# Reshaping a minibinder against MazF

Our starting design was a 70-residue minibinder with three helices, modelled against the bacterial mRNA interferase MazF, a toxin that cleaves RNA.

The target sequence: MKRGDVVLVSGKGDYGKSRPAVVVQADYFAEYLGSLTVVPFTSDVASEISIRVTIEANAANGLREKSQLMTDKIQTYPRAKVFGPIGTLEADQMVQLDRALIVFLQLAATLFASSPTVPLSSQGTDP

The starting binder: HKNYPMPEELADNAMHLALVIAGTRPSDFSEKEKQEIKDKAVEKFSKTGKILKAVEEGEKYIRKLVKEQQ

Co-folded model of the target and the binder:
């Protein structure tokens, strides 16, 4: 399973029900981890949560209906609970999710951070 | 119609993403220009409540500023 794949996830408390989700971890880590980090979909597209991303269903992504990515519900599942893929997000859809993740996690400003220099006068001493 | 206020921290986050997308850095712009970029994002967010539309508006303004420097 690769980043951008639309998969089905099943939680322990879901009574075997599955939910579509998008794989968001880098492909490299799938070989080394027993888990996959995903962003789940909801069918509640009327939500006004500003960080969620509405995605039109199409043959490429495998969604049955217009759905909303719940960026704020990013979650990790054991590999055994991840099934499919059922499709793949198109590139423009994945860019929207990536940008939502960057804002939600407050990552953009970090890309411009210099290595901090701790002034000697503010540096803590041993207790 | 609804207005969606955009907190300063969120506007700052939107501006920084817009800077990344445009291939620019905060140091490329004056404090006044950075405030203008944030104001564009705030204005778009107030009308739409959509983070990515606010980021896009900030990006468009950044590209305008870059063209004016040429």
């Amino acid at each position: 399973m690769k980043r951008g794949d639309v998969v089905l996830v099943s939680g322990k408390g879901d009574y075997g029900k599955s939910r579509p989700a998008v794989v968001v971890q880098a492909d490299y880590f799938a070989e080394y981890l027993g888990s996959l980090t995903v962003v789940p979909f909801t069918s509640d597209v009327a939500s006004e949560i500003s960080i969620r991303v509405t995605i039109e269903a199409n043959a490429a992504n495998g969604l049955r209906e217009k759905s909303q990515l719940m960026t704020d519900k990013i979650q990790t599942y054991p590999r055994a609970k991840v099934f499919g893929p059922i499709g793949t997000l198109e590139a423009d859809q994945m860019v929207q999710l990536d940008r939502a993740l960057i804002v939600f996690l407050q990552l953009a400003a970090t890309l411009f951070a210099s290595s901090p220099t701790v002034p000697l006068s503010s540096q803590g001493t041993d207790p | 119609h609804k207005n969606y206020p955009m907190p300063e921290e969120l506007a700052d986050n939107a501006m920084h993403l817009a800077l990344v997308i445009a291939g620019t850095r905060p140091s490329d712009f004056s404090e006044k220009e950075k405030q203008e970029i944030k104001d564009k994002a705030v204005e778009k967010f107030s009308k739409t409540g959509k983070i990515l539309k606010a980021v896009e508006e900030g990006e468009k303004y950044i590209r305008k500023l870059v063209k004016e420097q040429q």

The binder's first helix lay along a helical stretch of MazF. Its Leu17 and Ile21 met target Arg99, with Leu17 also reaching target Ile102 and Val103, while its Glu9 and Asn13 faced target Gln106. Binder His16, Leu19, Val20, Arg25 and Pro26 gathered around target Phe112. Binder Lys2, Phe45 and Ile51 engaged the target loop that includes Glu48 and Ser50, and binder Leu52 leaned on target Gln96 and Arg99.

All the structures and effects here came from computation, and none from experiment. Each step made one or two swaps in the parent sequence, meaning the best binder up to that point.

## 1. His16Tyr + Ile21Gln

In the event of His16Tyr + Ile21Gln, affinity for the target was predicted to decrease, and the parent sequence stayed. In the binder's first helix, His16 had rested on target Ala108, Ala109 and Phe112, and Ile21 on target Arg99. The variant could not be placed reliably. A larger ring or a more polar side chain may have fitted poorly, but the two effects could not be separated.

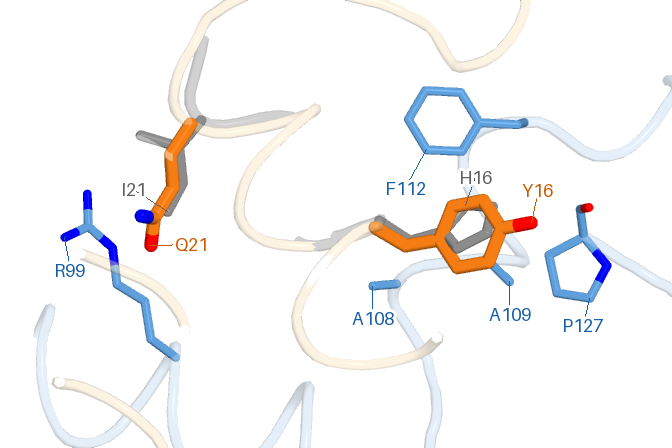
His16Tyr + Ile21Gln near target Arg99, Ala108, Ala109 and Phe112, with old side chains gray, new ones orange and target residues blue. Each close-up shows one of several predicted models, with close polar atoms joined by dashes; the text follows the consensus of the predictions, so the two can differ.

## 2. Glu9Asn + Ile21Trp

With Glu9Asn + Ile21Trp, the binder ranked far below the parent sequence in predicted binding. Binder Glu9 had hydrogen-bonded to target Gln106, and binder Ile21 had touched target Arg99. No trustworthy arrangement emerged afterward. Perhaps tryptophan was too bulky beside the arginine, though the shorter asparagine could have shared the blame.

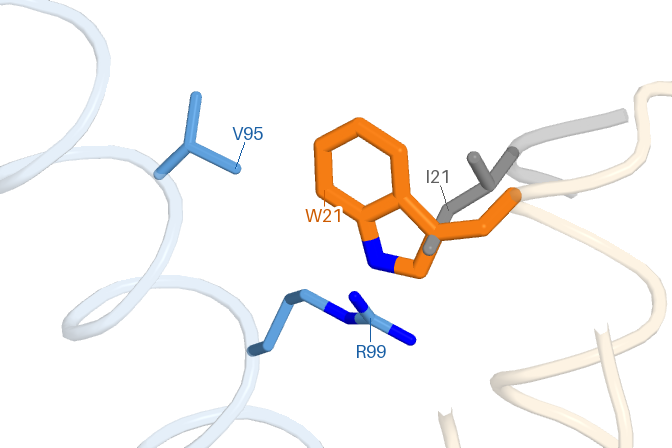
Ile21Trp beside target Val95 and Arg99.

## 3. Lys2Thr + Arg25Trp

Predicted binding to the target after Lys2Thr + Arg25Trp: reduced, tentatively. Both swaps fell in binder loops, where Lys2 had formed a salt bridge with target Glu48 and Arg25 had lain against target Phe112. Threonine has no charge to sustain such a bridge, a plausible cost, but the new pose was too uncertain to single out either swap.

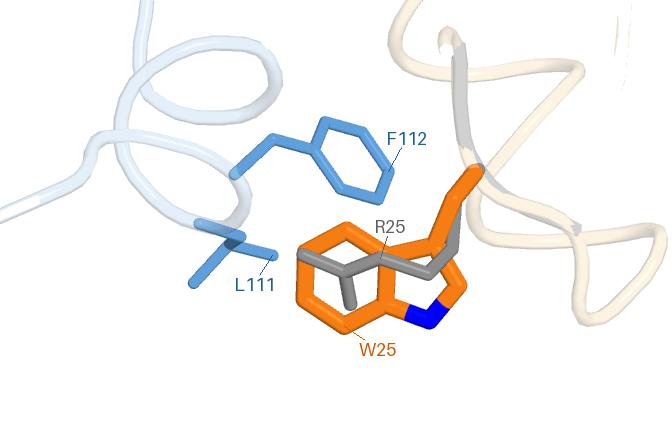
Arg25Trp near target Leu111 and Phe112, with the variant laid onto the earlier design's pose.

## 4. Ile51Val

In the event of Ile51Val, affinity was expected to stay put, and the swap was not adopted. In the binder's third helix, isoleucine had touched the target's Ser50, Ile51 and Val103. Valine, one carbon smaller and likewise branched, kept those contacts, and a backbone-to-backbone hydrogen bond with target Ser50 appeared. That bond brought no clear advantage in this comparison.

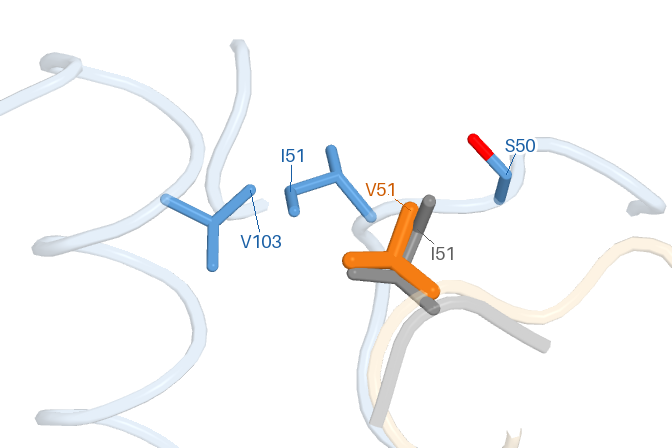
Binder Ile51Val among target Ser50, Ile51 and Val103.

## 5. Arg25Lys

With Arg25Lys, the binder ranked alongside the parent sequence in modelled binding, so arginine stayed. Both side chains rested against target Phe112. Each carries a positive charge on a long, flexible stem, which probably made them interchangeable in this loop.

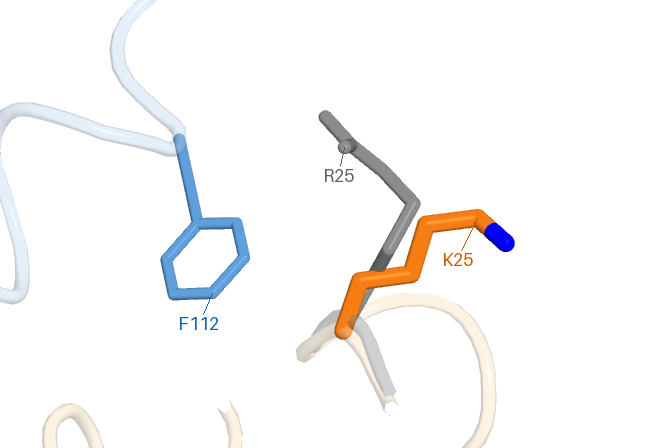
Arg25Lys next to target Phe112.

## 6. Leu17Val + Phe45Val

Computed binding after Leu17Val + Phe45Val: sharply reduced, tentatively. Binder Leu17 had reached from the first helix to target Arg99, Ile102 and Val103, and binder Phe45 from the second helix to target Ser50. The variant found no dependable seat. Shrinking two hydrophobic side chains may have left gaps, and valine also suits a helix less well than leucine.

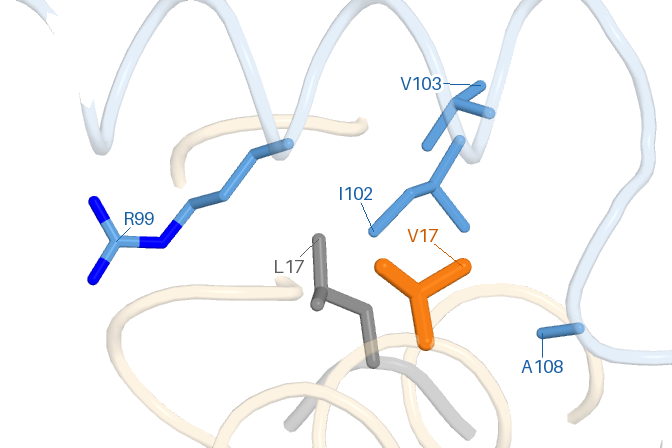
Leu17Val with target Arg99, Ile102, Val103 and Ala108.

## 7. Ile21Trp + Leu52His

In the event of Ile21Trp + Leu52His, affinity was predicted to fall. Binder Ile21 and Leu52 had both contacted target Arg99, with Leu52 also touching target Gln96. Where the replacements sat remained unclear. Rigid rings may have fitted around the arginine less readily than aliphatic side chains, although neither swap was tested alone.

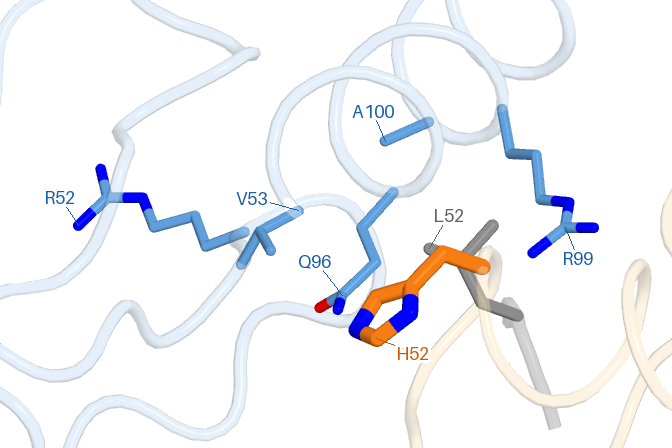
Leu52His near target Val53, Gln96, Arg99 and Ala100.

## 8. Leu10Glu

With Leu10Glu, the design was predicted to rank below the parent sequence as a binder. Leu10, in the binder's first helix, had only grazed target Val103, and the variant gave no reliable pose, so contacts explained little. Possibly the leucine supported the binder's own fold, in a spot where a charge was unwelcome.

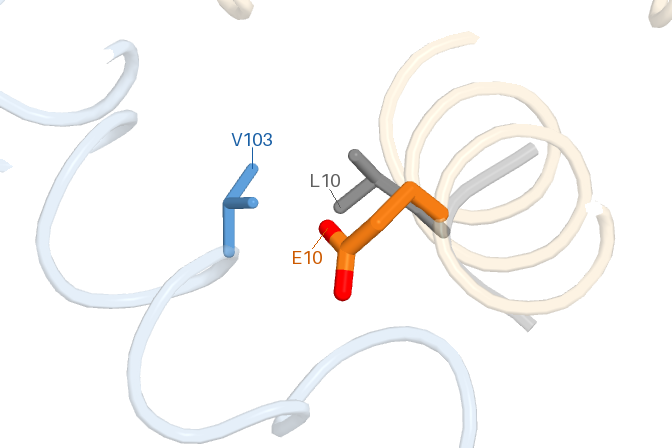
Leu10Glu beside target Val103.

## 9. Pro26Asp + Leu52Ile

Modelled binding after Pro26Asp + Leu52Ile: greatly reduced, tentatively. Binder Pro26 had sat against target Phe112, and binder Leu52 against target Gln96 and Arg99. The new contacts could not be read with confidence. Aspartate may have loosened the loop and offered the aromatic ring a poor partner, while isoleucine's different branching may have disturbed the third helix.

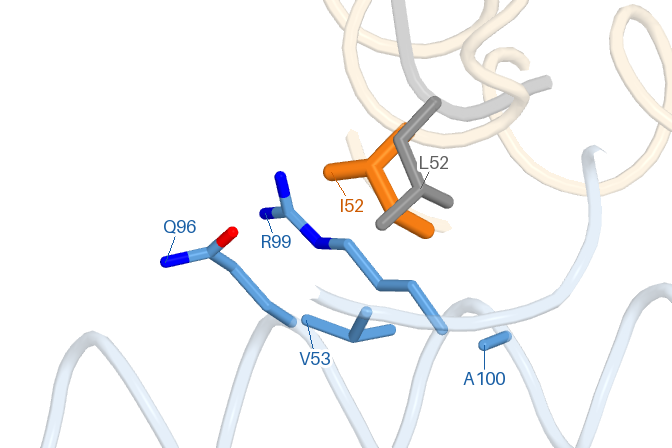
Leu52Ile with target Val53, Gln96, Arg99 and Ala100.

## 10. His16Val + Leu19Ile

In the event of His16Val + Leu19Ile, affinity was expected to drop steeply. Both original residues had touched target Phe112, and binder His16 had also covered target Ala108 and Ala109. No convincing complex emerged. Two side chains that branch next to the backbone could have strained the first helix, or valine could have been too short to replace the ring.

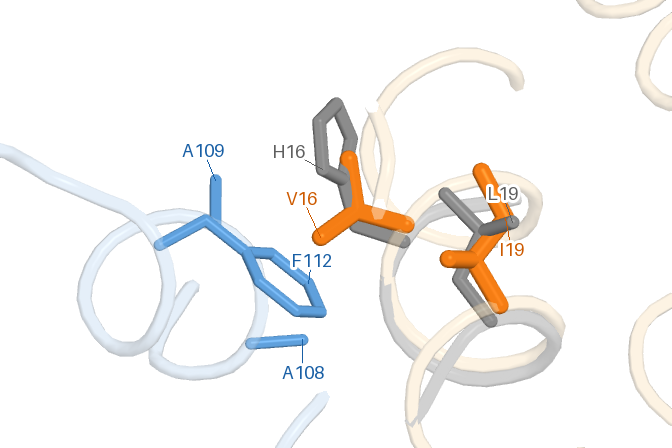
His16Val + Leu19Ile near target Ala108, Ala109 and Phe112, with the variant superimposed on the earlier design's pose.

## 11. Ile51Pro

With Ile51Pro, the binder ranked below the parent sequence in predicted affinity, leaving the starting design in place. The isoleucine had contacted target Ser50, Ile51 and Val103, whereas the proline's placement was uncertain. Proline lacks a backbone amide hydrogen and restricts the chain, so it may have spoiled the third helix's approach to that target loop.

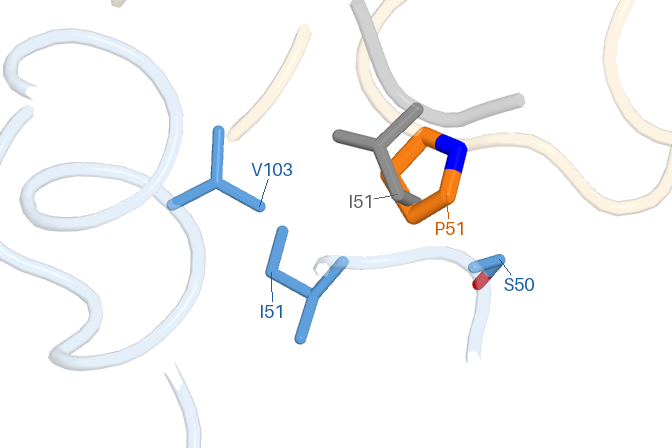
Binder Ile51Pro among target Ser50, Ile51 and Val103.

## 12. Ile21Glu + Glu56Asp

Predicted binding after Ile21Glu + Glu56Asp: improved, tentatively, and this became the parent sequence. Binder Glu21 still lay against target Arg99, as isoleucine had, and added a salt bridge to it. In the binder's third helix, Glu56 had made no lasting contact, but the shorter Asp56 bridged to that same arginine. Binder Leu52 also gained contact with target Ala100. Meeting one positive charge with carboxylates from two helices probably explained the gain, though each swap's share was unknown.

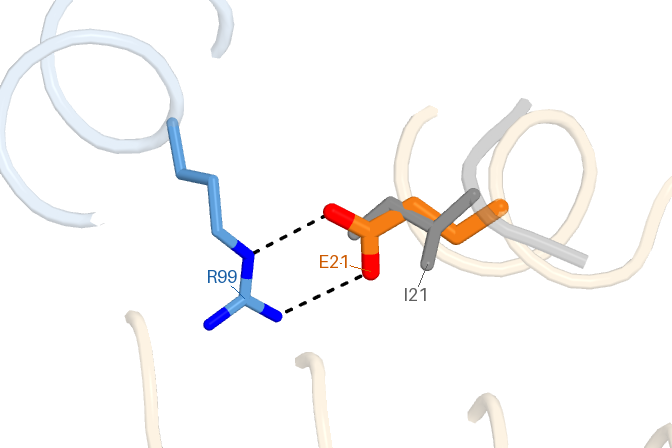
Ile21Glu beside target Arg99.

## 13. Pro26Ile

In the event of Pro26Ile, affinity was predicted to decrease, so proline stayed. It had rested on target Phe112, whereas isoleucine made no consistent contact, and binder His16 lost touch with that ring too. Hydrophobic character alone seemed insufficient. Proline's rigidity may have held the loop in a shape that enclosed the phenylalanine.

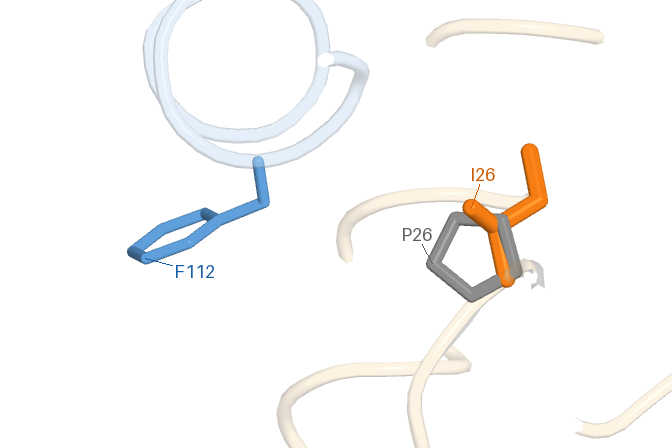
Pro26Ile near target Phe112, with the old binder laid onto the new pose.

## 14. Ile51Val

With Ile51Val, the binder ranked above the parent sequence in computed binding, and the swap was carried forward. Valine again preserved the contacts with target Ser50, Ile51 and Val103 and added the backbone hydrogen bond to Ser50, perhaps because a smaller side chain let the backbones approach. These same contacts had left step 4 about level, so they did not explain the difference. The benefit may have depended on the new salt bridges to target Arg99.

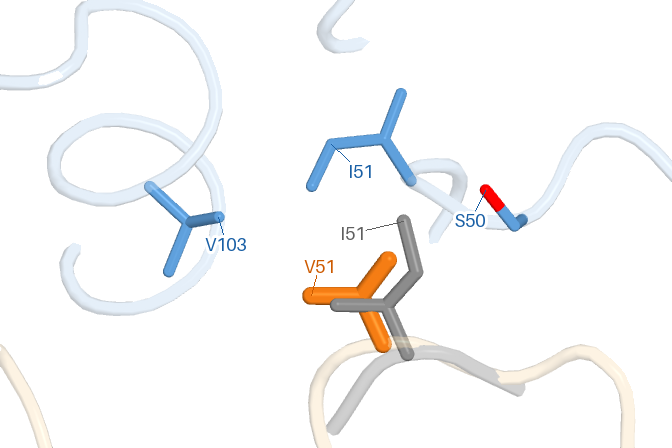
Binder Ile51Val with target Ser50, Ile51 and Val103.

## 15. Tyr4Arg + Glu21Lys

Expected binding after Tyr4Arg + Glu21Lys: much reduced, tentatively, and both swaps were dropped. Tyr4, in the binder's opening loop, had only brushed target Glu48, while binder Glu21 had paired with target Arg99. The variant had no credible pose. Repulsion between lysine and that arginine was a natural explanation, although the swap at position 4 could have contributed.

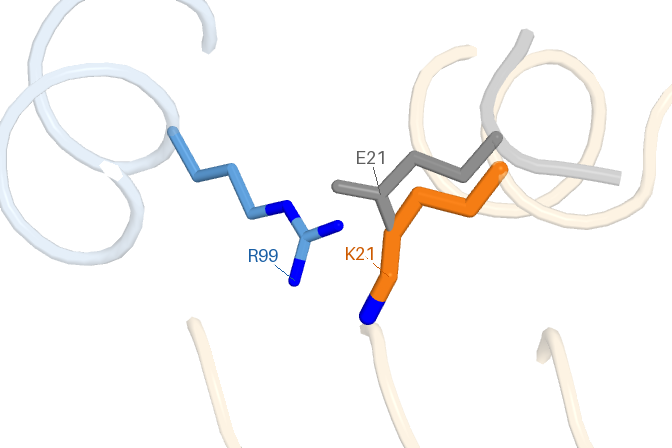
Glu21Lys beside target Arg99.

## 16. Glu9Gly + Val42Ala

In the event of Glu9Gly + Val42Ala, affinity was predicted to increase, and both swaps entered the parent sequence. By then binder Glu9 only skimmed target Gln106, and glycine made no stable contact. Position 42, in the binder's second helix, had no steady target partner before or after. Binder Lys2 gained packing against target Glu48, which might have reflected a small change in seating, but the contacts did not really explain this result.

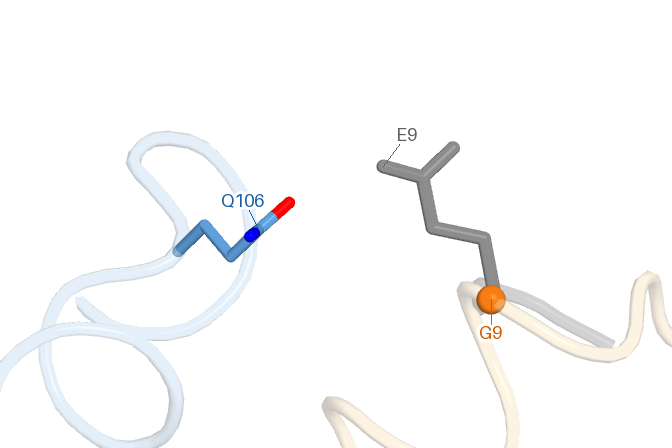
Glu9Gly near target Gln106.

## 17. Arg25Tyr

With Arg25Tyr, the binder ranked below the parent sequence in modelled affinity, and arginine was retained. Tyrosine kept the contact with target Phe112, reached target Pro116, Thr117, Val118 and Pro119, and hydrogen-bonded to the backbone of that threonine. Meanwhile binder Lys2 lost its packing against target Glu48. Holding the target's presumably flexible tail may have cost more than it returned, or pulled the binder out of position.

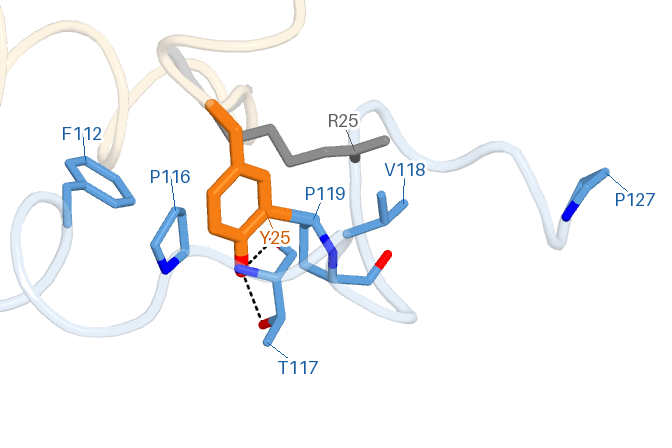
Arg25Tyr with target Phe112, Pro116, Thr117, Val118 and Pro119.

## 18. His16Tyr + Glu21Ile

Predicted binding after His16Tyr + Glu21Ile: strongly reduced, tentatively, so the parent sequence stood. Tyrosine touched target Ala108, Ala109 and Phe112, as histidine had. Isoleucine still lay against target Arg99 but could not form a salt bridge, and the bridge from binder Asp56 vanished as well. Losing both charge pairs seemed the likeliest cause, though a cost from tyrosine could not be excluded.

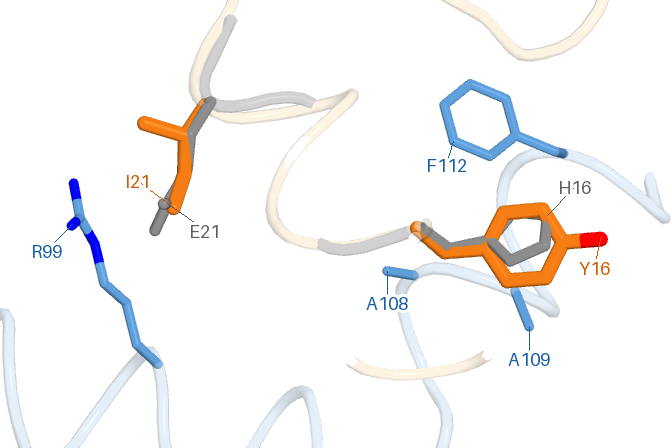
His16Tyr + Glu21Ile near target Arg99, Ala108, Ala109 and Phe112.

## What this target wanted from a binder

The best design came from step 16 and carried Glu9Gly + Ile21Glu + Val42Ala + Ile51Val + Glu56Asp. It ranked far above the start in predicted binding, and its interface was modelled with confidence.

Its sequence: HKNYPMPEGLADNAMHLALVEAGTRPSDFSEKEKQEIKDKAAEKFSKTGKVLKAVDEGEKYIRKLVKEQQ

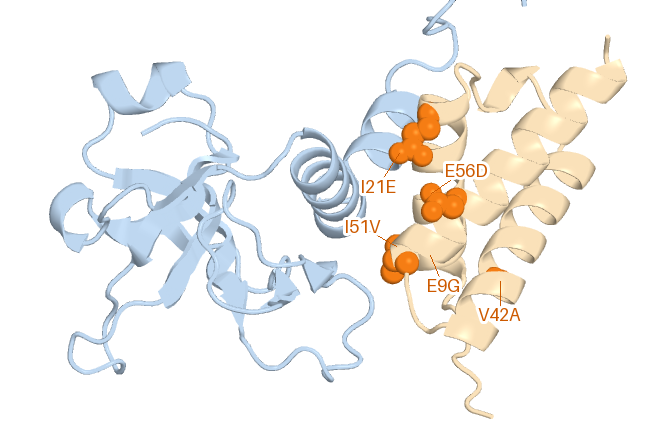
The whole final complex, with the target pale blue, the binder pale orange and side chains that differ from the start as orange spheres.

The predictions favored acidic side chains at binder positions 21 and 56, both paired with target Arg99. Around them sat binder Leu17, touching target Arg99, Ile102 and Val103, and binder Leu52, touching target Gln96, Arg99 and Ala100. Binder Asn13 added a hydrogen bond to the backbone of target Val103.

At target Phe112, they favored keeping binder His16 and the rigid Pro26, alongside Val20, with a long, flexible residue at position 25, where lysine had done about as well as arginine. At the target loop, they favored a compact valine at binder position 51, at least once the acidic pair was present. Its backbone bonded to target Ser50, which binder Phe45 also touched, while binder Lys2 and Tyr4 engaged target Glu48. Glycine and alanine at binder positions 9 and 42 were favored as a pair, for unclear reasons.

Single swaps in the binder argued against glutamate at 10, tyrosine at 25, isoleucine at 26 and proline at 51. Paired swaps argued, less directly, against a bulky or positive residue at 21 and against shrinking His16, Leu17 or Phe45. Overall, the predictions favored matching the charge of target Arg99 while preserving the fit around target Phe112, and gave no reward for the extra contacts made with the target's tail.